Mutating a nanobody against a nucleotidyl transferase domain

The target is a polymerase nucleotidyl transferase domain-containing protein from the Patescibacteria group.

Target sequence: MAAKIHLDQALLSQVRHYQENLTNAGIKARLIIFGSQAKKKAKPWSDIDVCVVSDIFGKNRHTERVRLMRLTDEISLDIEPHPYHPKDLADKWDPLAQEIRKYGVAWREAAP

Starting nanobody: EVQLVESGGGLVQAGGSLRLSCVASGITLLWYFMAWYRQPPGNERDWVATILEGDTFYADSVKGRFTVSRDNAKNTLYLQMNSLEPEDTATYYCWDIVNEIWGQGTLVTVSS

The two are predicted to dock like this:
Amino acid sequence: MAAKIHLDQALLSQVRHYQENLTNAGIKARLIIFGSQAKKKAKPWSDIDVCVVSDIFGKNRHTERVRLMRLTDEISLDIEPHPYHPKDLADKWDPLAQEIRKYGVAWREAAP
Amino acid sequence: EVQLVESGGGLVQAGGSLRLSCVASGITLLWYFMAWYRQPPGNERDWVATILEGDTFYADSVKGRFTVSRDNAKNTLYLQMNSLEPEDTATYYCWDIVNEIWGQGTLVTVSS
């Protein structure tokens, strides 16, 4: 049990759809939900911040983020993906990694 | 309160093996997002491996030699280290990404 923040079922459905898009594109990744959706009451217009953890990331964050953004098409809520290599989540100089570590909610789907 | 305790370190000859353990107390944690780090003498802490929902990721320097596993019934994360080299000499730490908790570390010394 990663985090103690309750998430809206509609949000979880959108995140599941995004995970399916990643899988269909051949990207093996784990998702962590964070930001306003994870910490506090979300407004209807709020983006869903999703950390996408995979060992294929960590080389060129801009290019990696563009790739991840292309996979948000057809999702009704705005997903804001953030690519992370697993090692980069420990970076104490990265405020976003700090937020993810402290407040992130790990997404789980059915076991393999 | 959650605590992590590493054990299993010691002095070993090059080419040898050790298995490190990281035991969690405070207990209802799911071990789905944990990492191993190491700090060589006089150096900064380096990432070694991450386990995320059963997927494992490894630093290039340890791939094929180190294996992360877990035993959920014992609340224990393991690091199996084979074919040890003097460059693996370090204090090894486990890290709970979600709770931002480090253990106290266990020293591994590999003699040539």
């Amino acid at each position: 049990m990663a985090a103690k923040i309750h998430l809206d079922q509609a949000l979880l459905s959108q995140v599941r759809h995004y995970q399916e898009n990643l899988t269909n594109a051949g990207i093996k990744a784990r998702l962590i939900i964070f930001g306003s959706q994870a910490k506090k009451k979300a407004k209807p217009w709020s983006d869903i911040d999703v950390c996408v953890v995979s060992d294929i990331f960590g080389k060129n964050r801009h290019t990696e983020r563009v790739r991840l953004m292309r996979l948000t098409d057809e999702i009704s809520l705005d997903i804001e993906p953030h690519p992370y290599h697993p090692k980069d989540l420990a970076d104490k100089w990265d405020p976003l990694a700090q937020e993810i570590r402290k407040y992130g909610v790990a997404w789980r789907e059915a076991a393999p | 309160e959650v605590q992590l305790v590493e054990s299993g370190g010691g002095l070993v000859q090059a080419g040898g093996s050790l298995r490190l353990s990281c035991v969690a107390s405070g207990i209802t944690l799911l071990w789905y997002f944990m990492a191993w780090y190491r700090q060589p003498p006089g150096n900064e802490r380096d990432w070694v491996a991450t386990i995320l929902e059963g997927d494992t990721f490894y630093a290039d320097s340890v791939k094929g030699r180190f294996t992360v596993s877990r035993d959920n019934a014992k609340n224990t994360l393991y690091l199996q280290m084979n074919s040890l080299e003097p460059e693996d000499t370090a204090t090894y730490y486990c890290w709970d990404i979600v709770n931002e908790i480090w253990g106290q570390g266990t020293l591994v010394t590999v003699s040539s």

The site spans strands (target R30, I32, V53, S54), helices (P86, K87, L89, A90, R101, K102) and loops (including K28, D55, A106, R108). Numbering is sequential along each chain and follows no antibody scheme. The structures here are computed, so every effect on binding is a prediction rather than a measurement. Each mutant is built on, and compared with, the best design so far.

The starting nanobody has no reliable modeled pose, so its CDR3 residue V98 has no known partner. What does V98P do? Predicted binding is stronger, and the mutation is kept. P98 only grazes target R101, so direct contact explains little. Proline restricts the backbone and may favor a loop shape that suits the site.

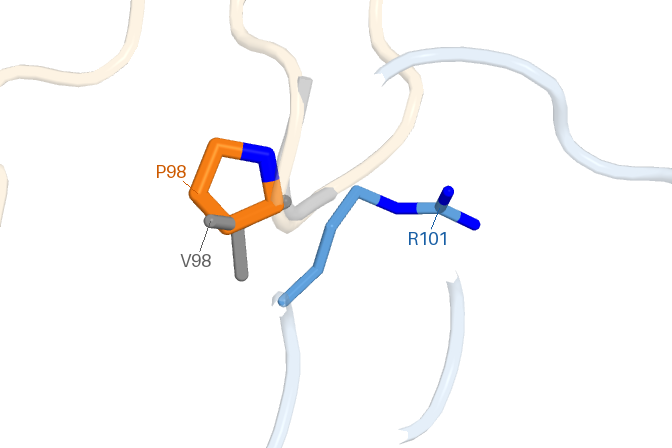
V98P near target R101, with the old binder laid onto the new pose; the old side chain is gray, the new one orange and target residues blue. In every panel, a dashed line is a polar contact in that particular model; the text counts only contacts that most of the models share.

In CDR2, binder D55 forms a salt bridge with target R30. How does D55T fare? It makes predicted binding much stronger and is carried forward. T55 lies against target K28 and R30. Elsewhere, binder W47 meets target P86, binder E53 meets target R108, and binder T56 gains a backbone hydrogen bond to target K28. A small neutral residue may let CDR2 settle more closely, outweighing the lost charge pair.

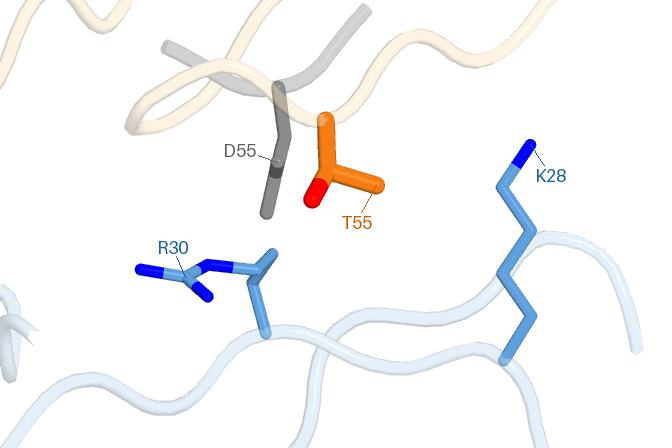
D55T with target K28 and R30.

Binder P98 brushes target R101, while binder E100 packs against that arginine and forms a salt bridge with it. What follows from P98A+E100D? Predicted binding is about the same, and neither mutation is adopted. A98 still brushes R101, D100 has no lasting contact, and binder E53 picks up target A106. The proline ring and this salt bridge both appear dispensable here.

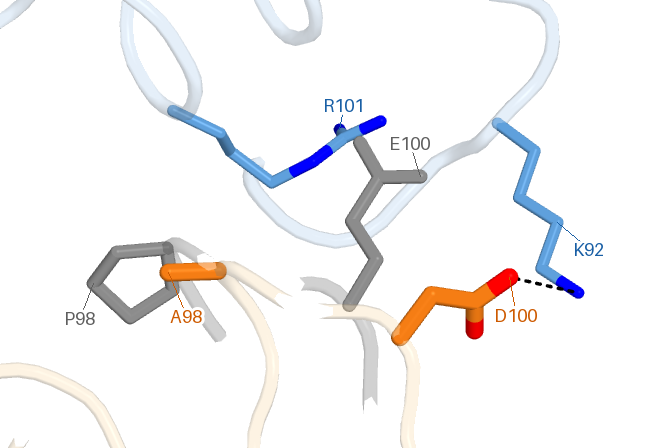
P98A+E100D with target K92 and R101.

Binder T50, in CDR2, rests on target P86, and binder E100 pairs with target R101. What happens with T50R+E100R? Predicted binding is much weaker, and the mutant is discarded. No reliable pose remains. R50 may be too large for the space beside P86, and R100 may repel R101, but the two effects cannot be separated.

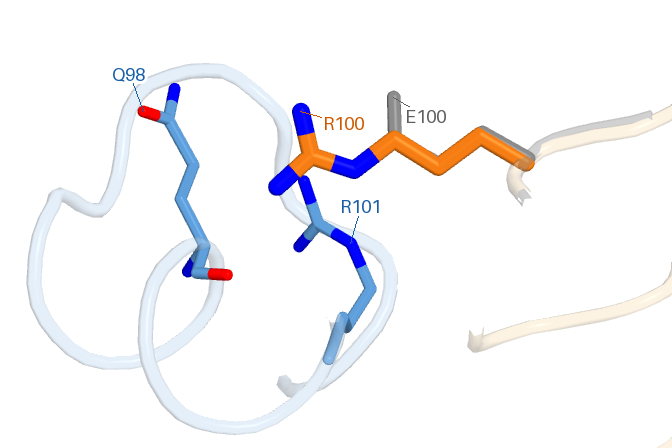
E100R with target Q98 and R101, the mutant laid onto the earlier design's pose.

What does E100D do alone, shortening the binder side chain that packs and pairs with target R101? It leaves predicted binding essentially unchanged and is not kept. D100 makes no consistent contact, which again suggests that this salt bridge adds little. Exposed charge pairs often do, because water solvates both partners well.

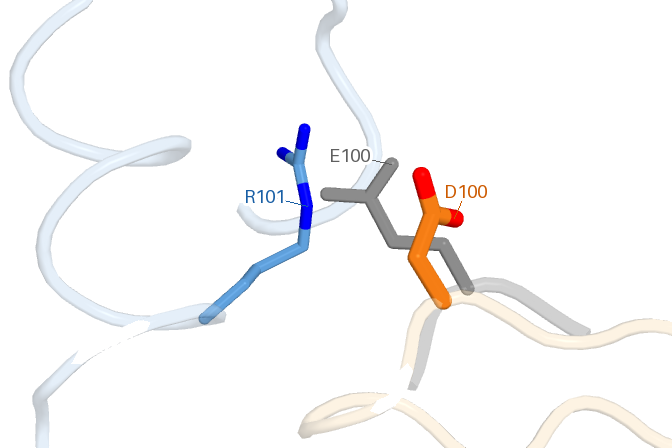
E100D with target R101.

Binder L30, in CDR1, has no regular partner, and binder I97, in CDR3, leans on target R101. What is the effect of L30D+I97A? The pair gives stronger predicted binding, and both mutations stay. D30 makes a backbone hydrogen bond to target R108, and A97 still reaches R101. An acid may suit the basic surroundings of R108, and alanine may ease crowding, but neither can be credited alone.

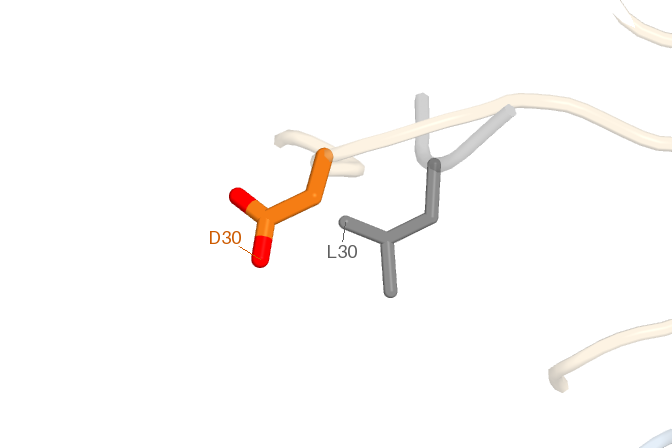
L30D, with no target residue close enough to be drawn.

Binder P98 has only a glancing contact with target R101. How does P98G compare? Predicted binding is weaker, so proline stays. G98 loses that contact, and the losses spread: binder D30 leaves target R108, binder L52 leaves target I32, and binder A97 leaves target R101. Since alanine was tolerated here, the likely problem is glycine's flexibility, which may loosen CDR3 and shift the whole nanobody.

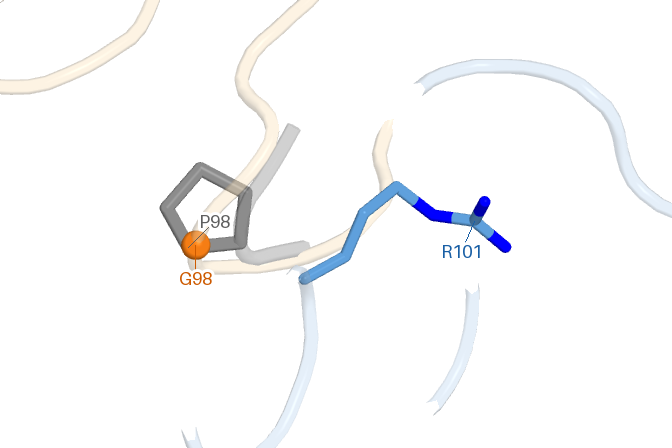
P98G with target R101.

Binder F57, in CDR2, touches target K28, V53, S54, D55 and P86. Binder E100 now touches target K102 as well as pairing with R101. What comes of F57W+E100D? Predicted binding is stronger, and both are carried forward. W57 trades K28 for target A29 and R30 while holding the other contacts, and D100 retains only the salt bridge. E100D alone was neutral in an earlier design, so the larger ring probably supplies the gain by covering this patch more fully.

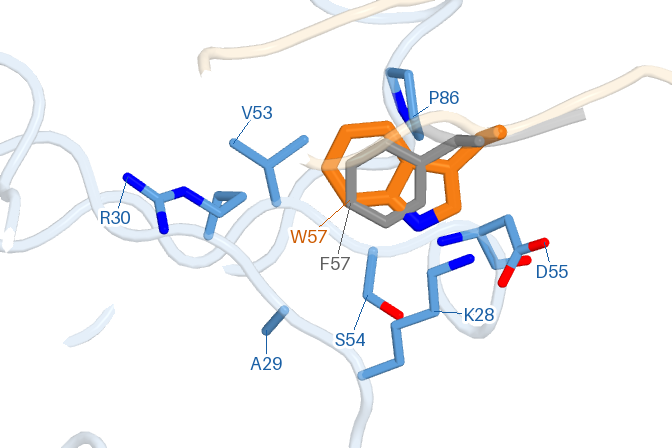
F57W with target K28, A29, R30, V53, S54, D55 and P86.

Binder E53, in CDR2, touches target A106 and forms a salt bridge with target R108. Where does E53I lead? Predicted binding hardly moves, and the best design so far stands. I53 packs against target R30, A106 and R108, and binder A97 gains a backbone hydrogen bond to target R101. Arginine's long hydrocarbon stem offers a nonpolar surface, so packing may make up for the lost charge pair.

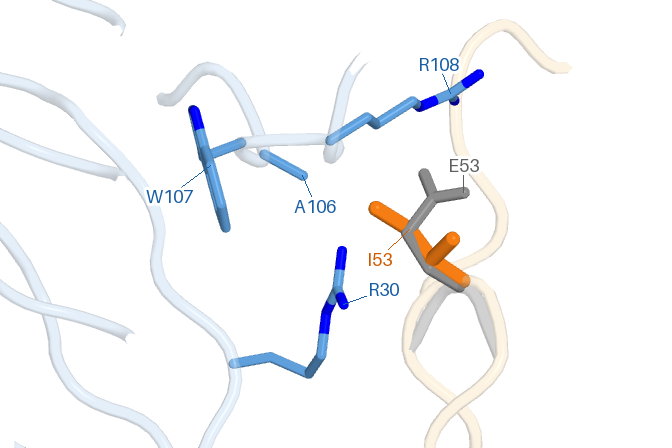
E53I with target R30, A106, W107 and R108.

Binder T50 sits on target P86, and binder T55 on target K28 and R30. What results from T50M+T55H? Predicted binding becomes much weaker, and both threonines remain. M50 still touches P86, H55 packs and hydrogen-bonds with R30, and binder F33 reaches target R101. However, binder L52 loses target R30, binder T56 loses its hydrogen bond to target K28, and binder W57 loses target S54. Extra bulk at either mutated position may push CDR2 out of place.

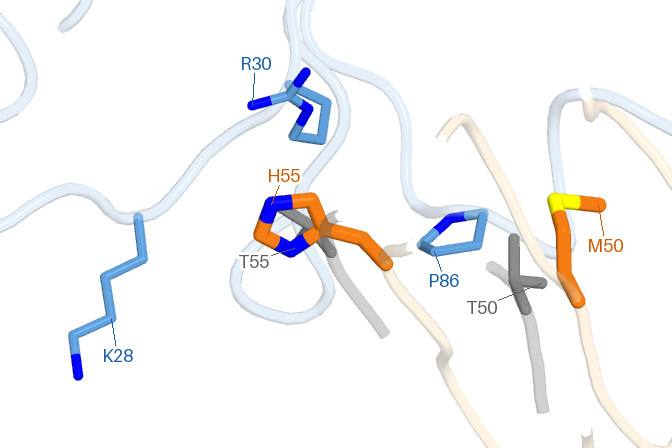
T50M+T55H with target K28, R30 and P86.

Binder G54, in CDR2, makes no sustained contact. What does G54D change? There is no clear difference in predicted binding, and glycine is retained. D54 forms a salt bridge with target R108, but binder L52 loses target V53, and binder T55 and T56 both lose target K28. The new attraction seems to be offset by a poorer fit along the rest of the loop.

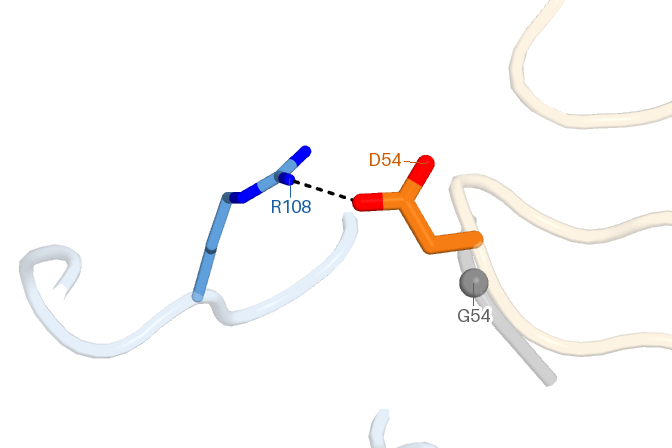
G54D with target R108.

Binder E53 contacts target A106 and R108, and binder T56 makes a backbone hydrogen bond to target K28. How does E53D+T56I perform? Predicted binding stays level, so the pair is set aside. D53 keeps its predecessor's contacts and adds a salt bridge and a backbone hydrogen bond to target R30, while I56 has no stable partner. Binder Y32 gains a hydrogen bond to the backbone of target A106, binder Y37 meets target A90, and binder F33 moves from target I32 to R101. Binder L52 and T55 lose target R30 and K28, respectively. The gains and losses apparently cancel.

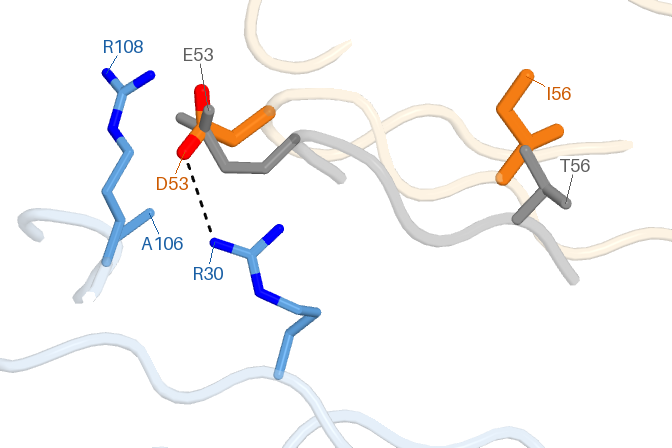
E53D+T56I with target R30, A106 and R108.

Binder W31, in CDR1, packs against target A106, and binder D100 pairs with target R101. What about W31M+D100E? Predicted binding is much as before, and the mutant is not taken up. M31 has no persistent contact, and binder T55 slips off target K28. E100 keeps the salt bridge and packs against target R101 and K102. Since either acid has served at position 100, the tryptophan's contact probably matters little.

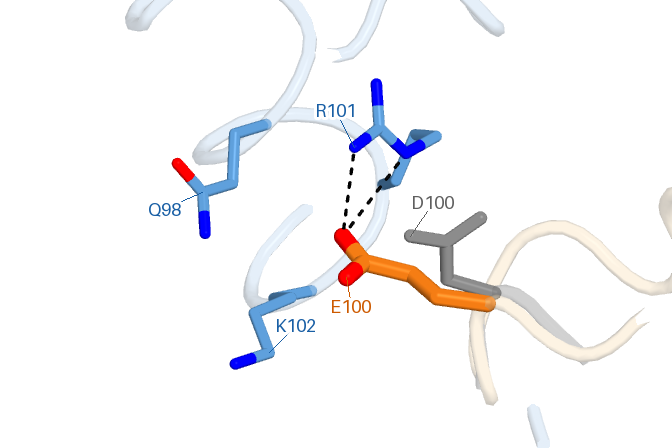
D100E with target Q98, R101 and K102.

Binder W95, in CDR3, lies against target L89, A90 and R101. What is the result of W95I? The substitution makes predicted binding weaker and is dropped. I95 holds none of those contacts, although binder Y37 now reaches A90. Isoleucine is hydrophobic too, but probably lacks the reach and broad face needed to span these helical residues.

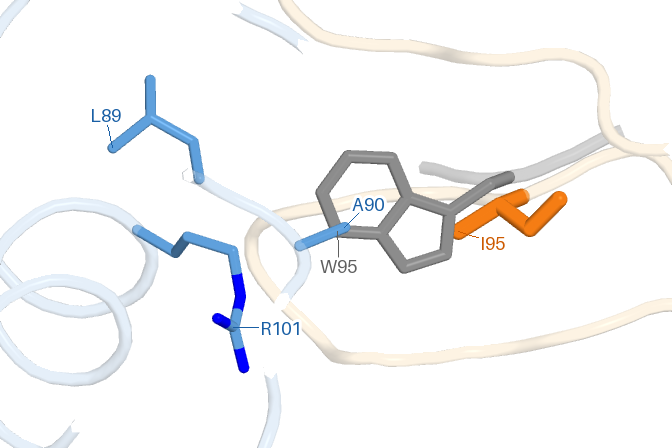
W95I with target L89, A90 and R101.

Binder D100 forms a salt bridge with target R101. What happens when D100N removes the charge? Predicted binding is about the same, and aspartate stays. N100 makes only faint contact with R101. With glutamate, aspartate and asparagine faring alike, a negative charge here looks optional.

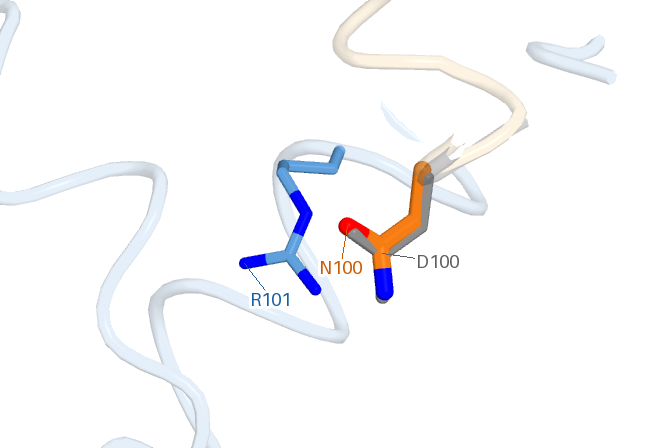
D100N with target R101.

Binder W31 and E53 both touch target A106, and E53 also pairs with target R108. What does W31M+E53I do? Predicted binding is stronger, and both mutations are kept. M31 has no regular partner, I53 packs against target R30, A106 and R108, and binder A97 gains a backbone hydrogen bond to target R101. E53I alone made the same new contacts with no gain, and W31M was neutral alongside D100E, so the benefit seems to require the combination. The contacts do not show why.

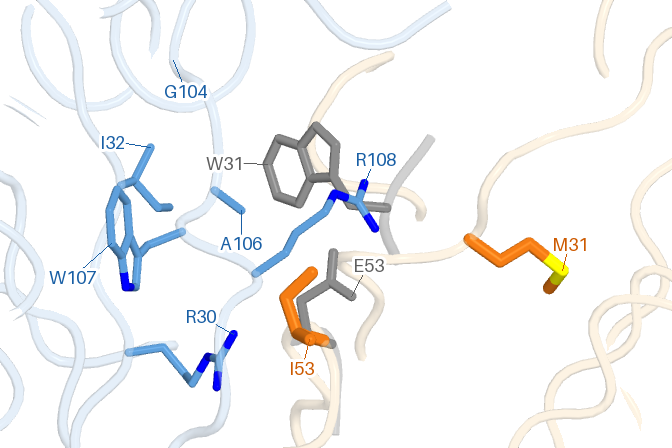
W31M+E53I with target R30, I32, G104, A106, W107 and R108.

The best design overall is L30D+W31M+E53I+D55T+F57W+I97A+V98P+E100D. Its predicted binding is much stronger than that of the starting nanobody, and its interface is modeled with confidence.

Final sequence: EVQLVESGGGLVQAGGSLRLSCVASGITLDMYFMAWYRQPPGNERDWVATILIGTTWYADSVKGRFTVSRDNAKNTLYLQMNSLEPEDTATYYCWDAPNDIWGQGTLVTVSS

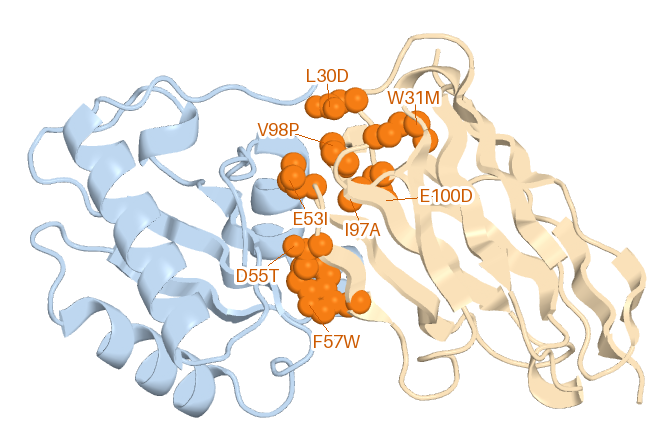
The whole final complex, with the target pale blue, the binder pale orange and side chains that differ from the start shown as orange spheres.

The predictions favor a binder whose CDR2 fits closely over the target's strands and the loops beside them. Binder L52 supplies a hydrophobic side chain for target R30, I32 and V53, and binder W57 a broad ring reaching from target A29 and R30 to P86. Small, neutral threonine suits binder position 55, next to the backbone hydrogen bond from binder T56 to target K28. At binder position 53, an acid serves, but isoleucine does better when paired with M31.

On the helices, the predictions favor a large aromatic at binder position 95, against target A90 and R101, with small A97 and backbone-restricting P98 nearby. Binder F33 covers target I32 and L89, binder W47 covers target H85, P86 and K87, and binder Y32 meets target A2 and A106, though none of these three was mutated.

Salt bridges join binder D30 to target R108, binder K63 to target D55, and binder D100 to target R101, but gaining or losing a charge pair is a poor guide to predicted binding at this site. The predictions argue against glycine at binder position 98, replacing the ring at 95 with a smaller aliphatic side chain, and returning to aspartate at 55. They also disfavor arginines at 50 and 100 together, and bulkier residues at 50 and 55 together, although those changes were tested only in pairs.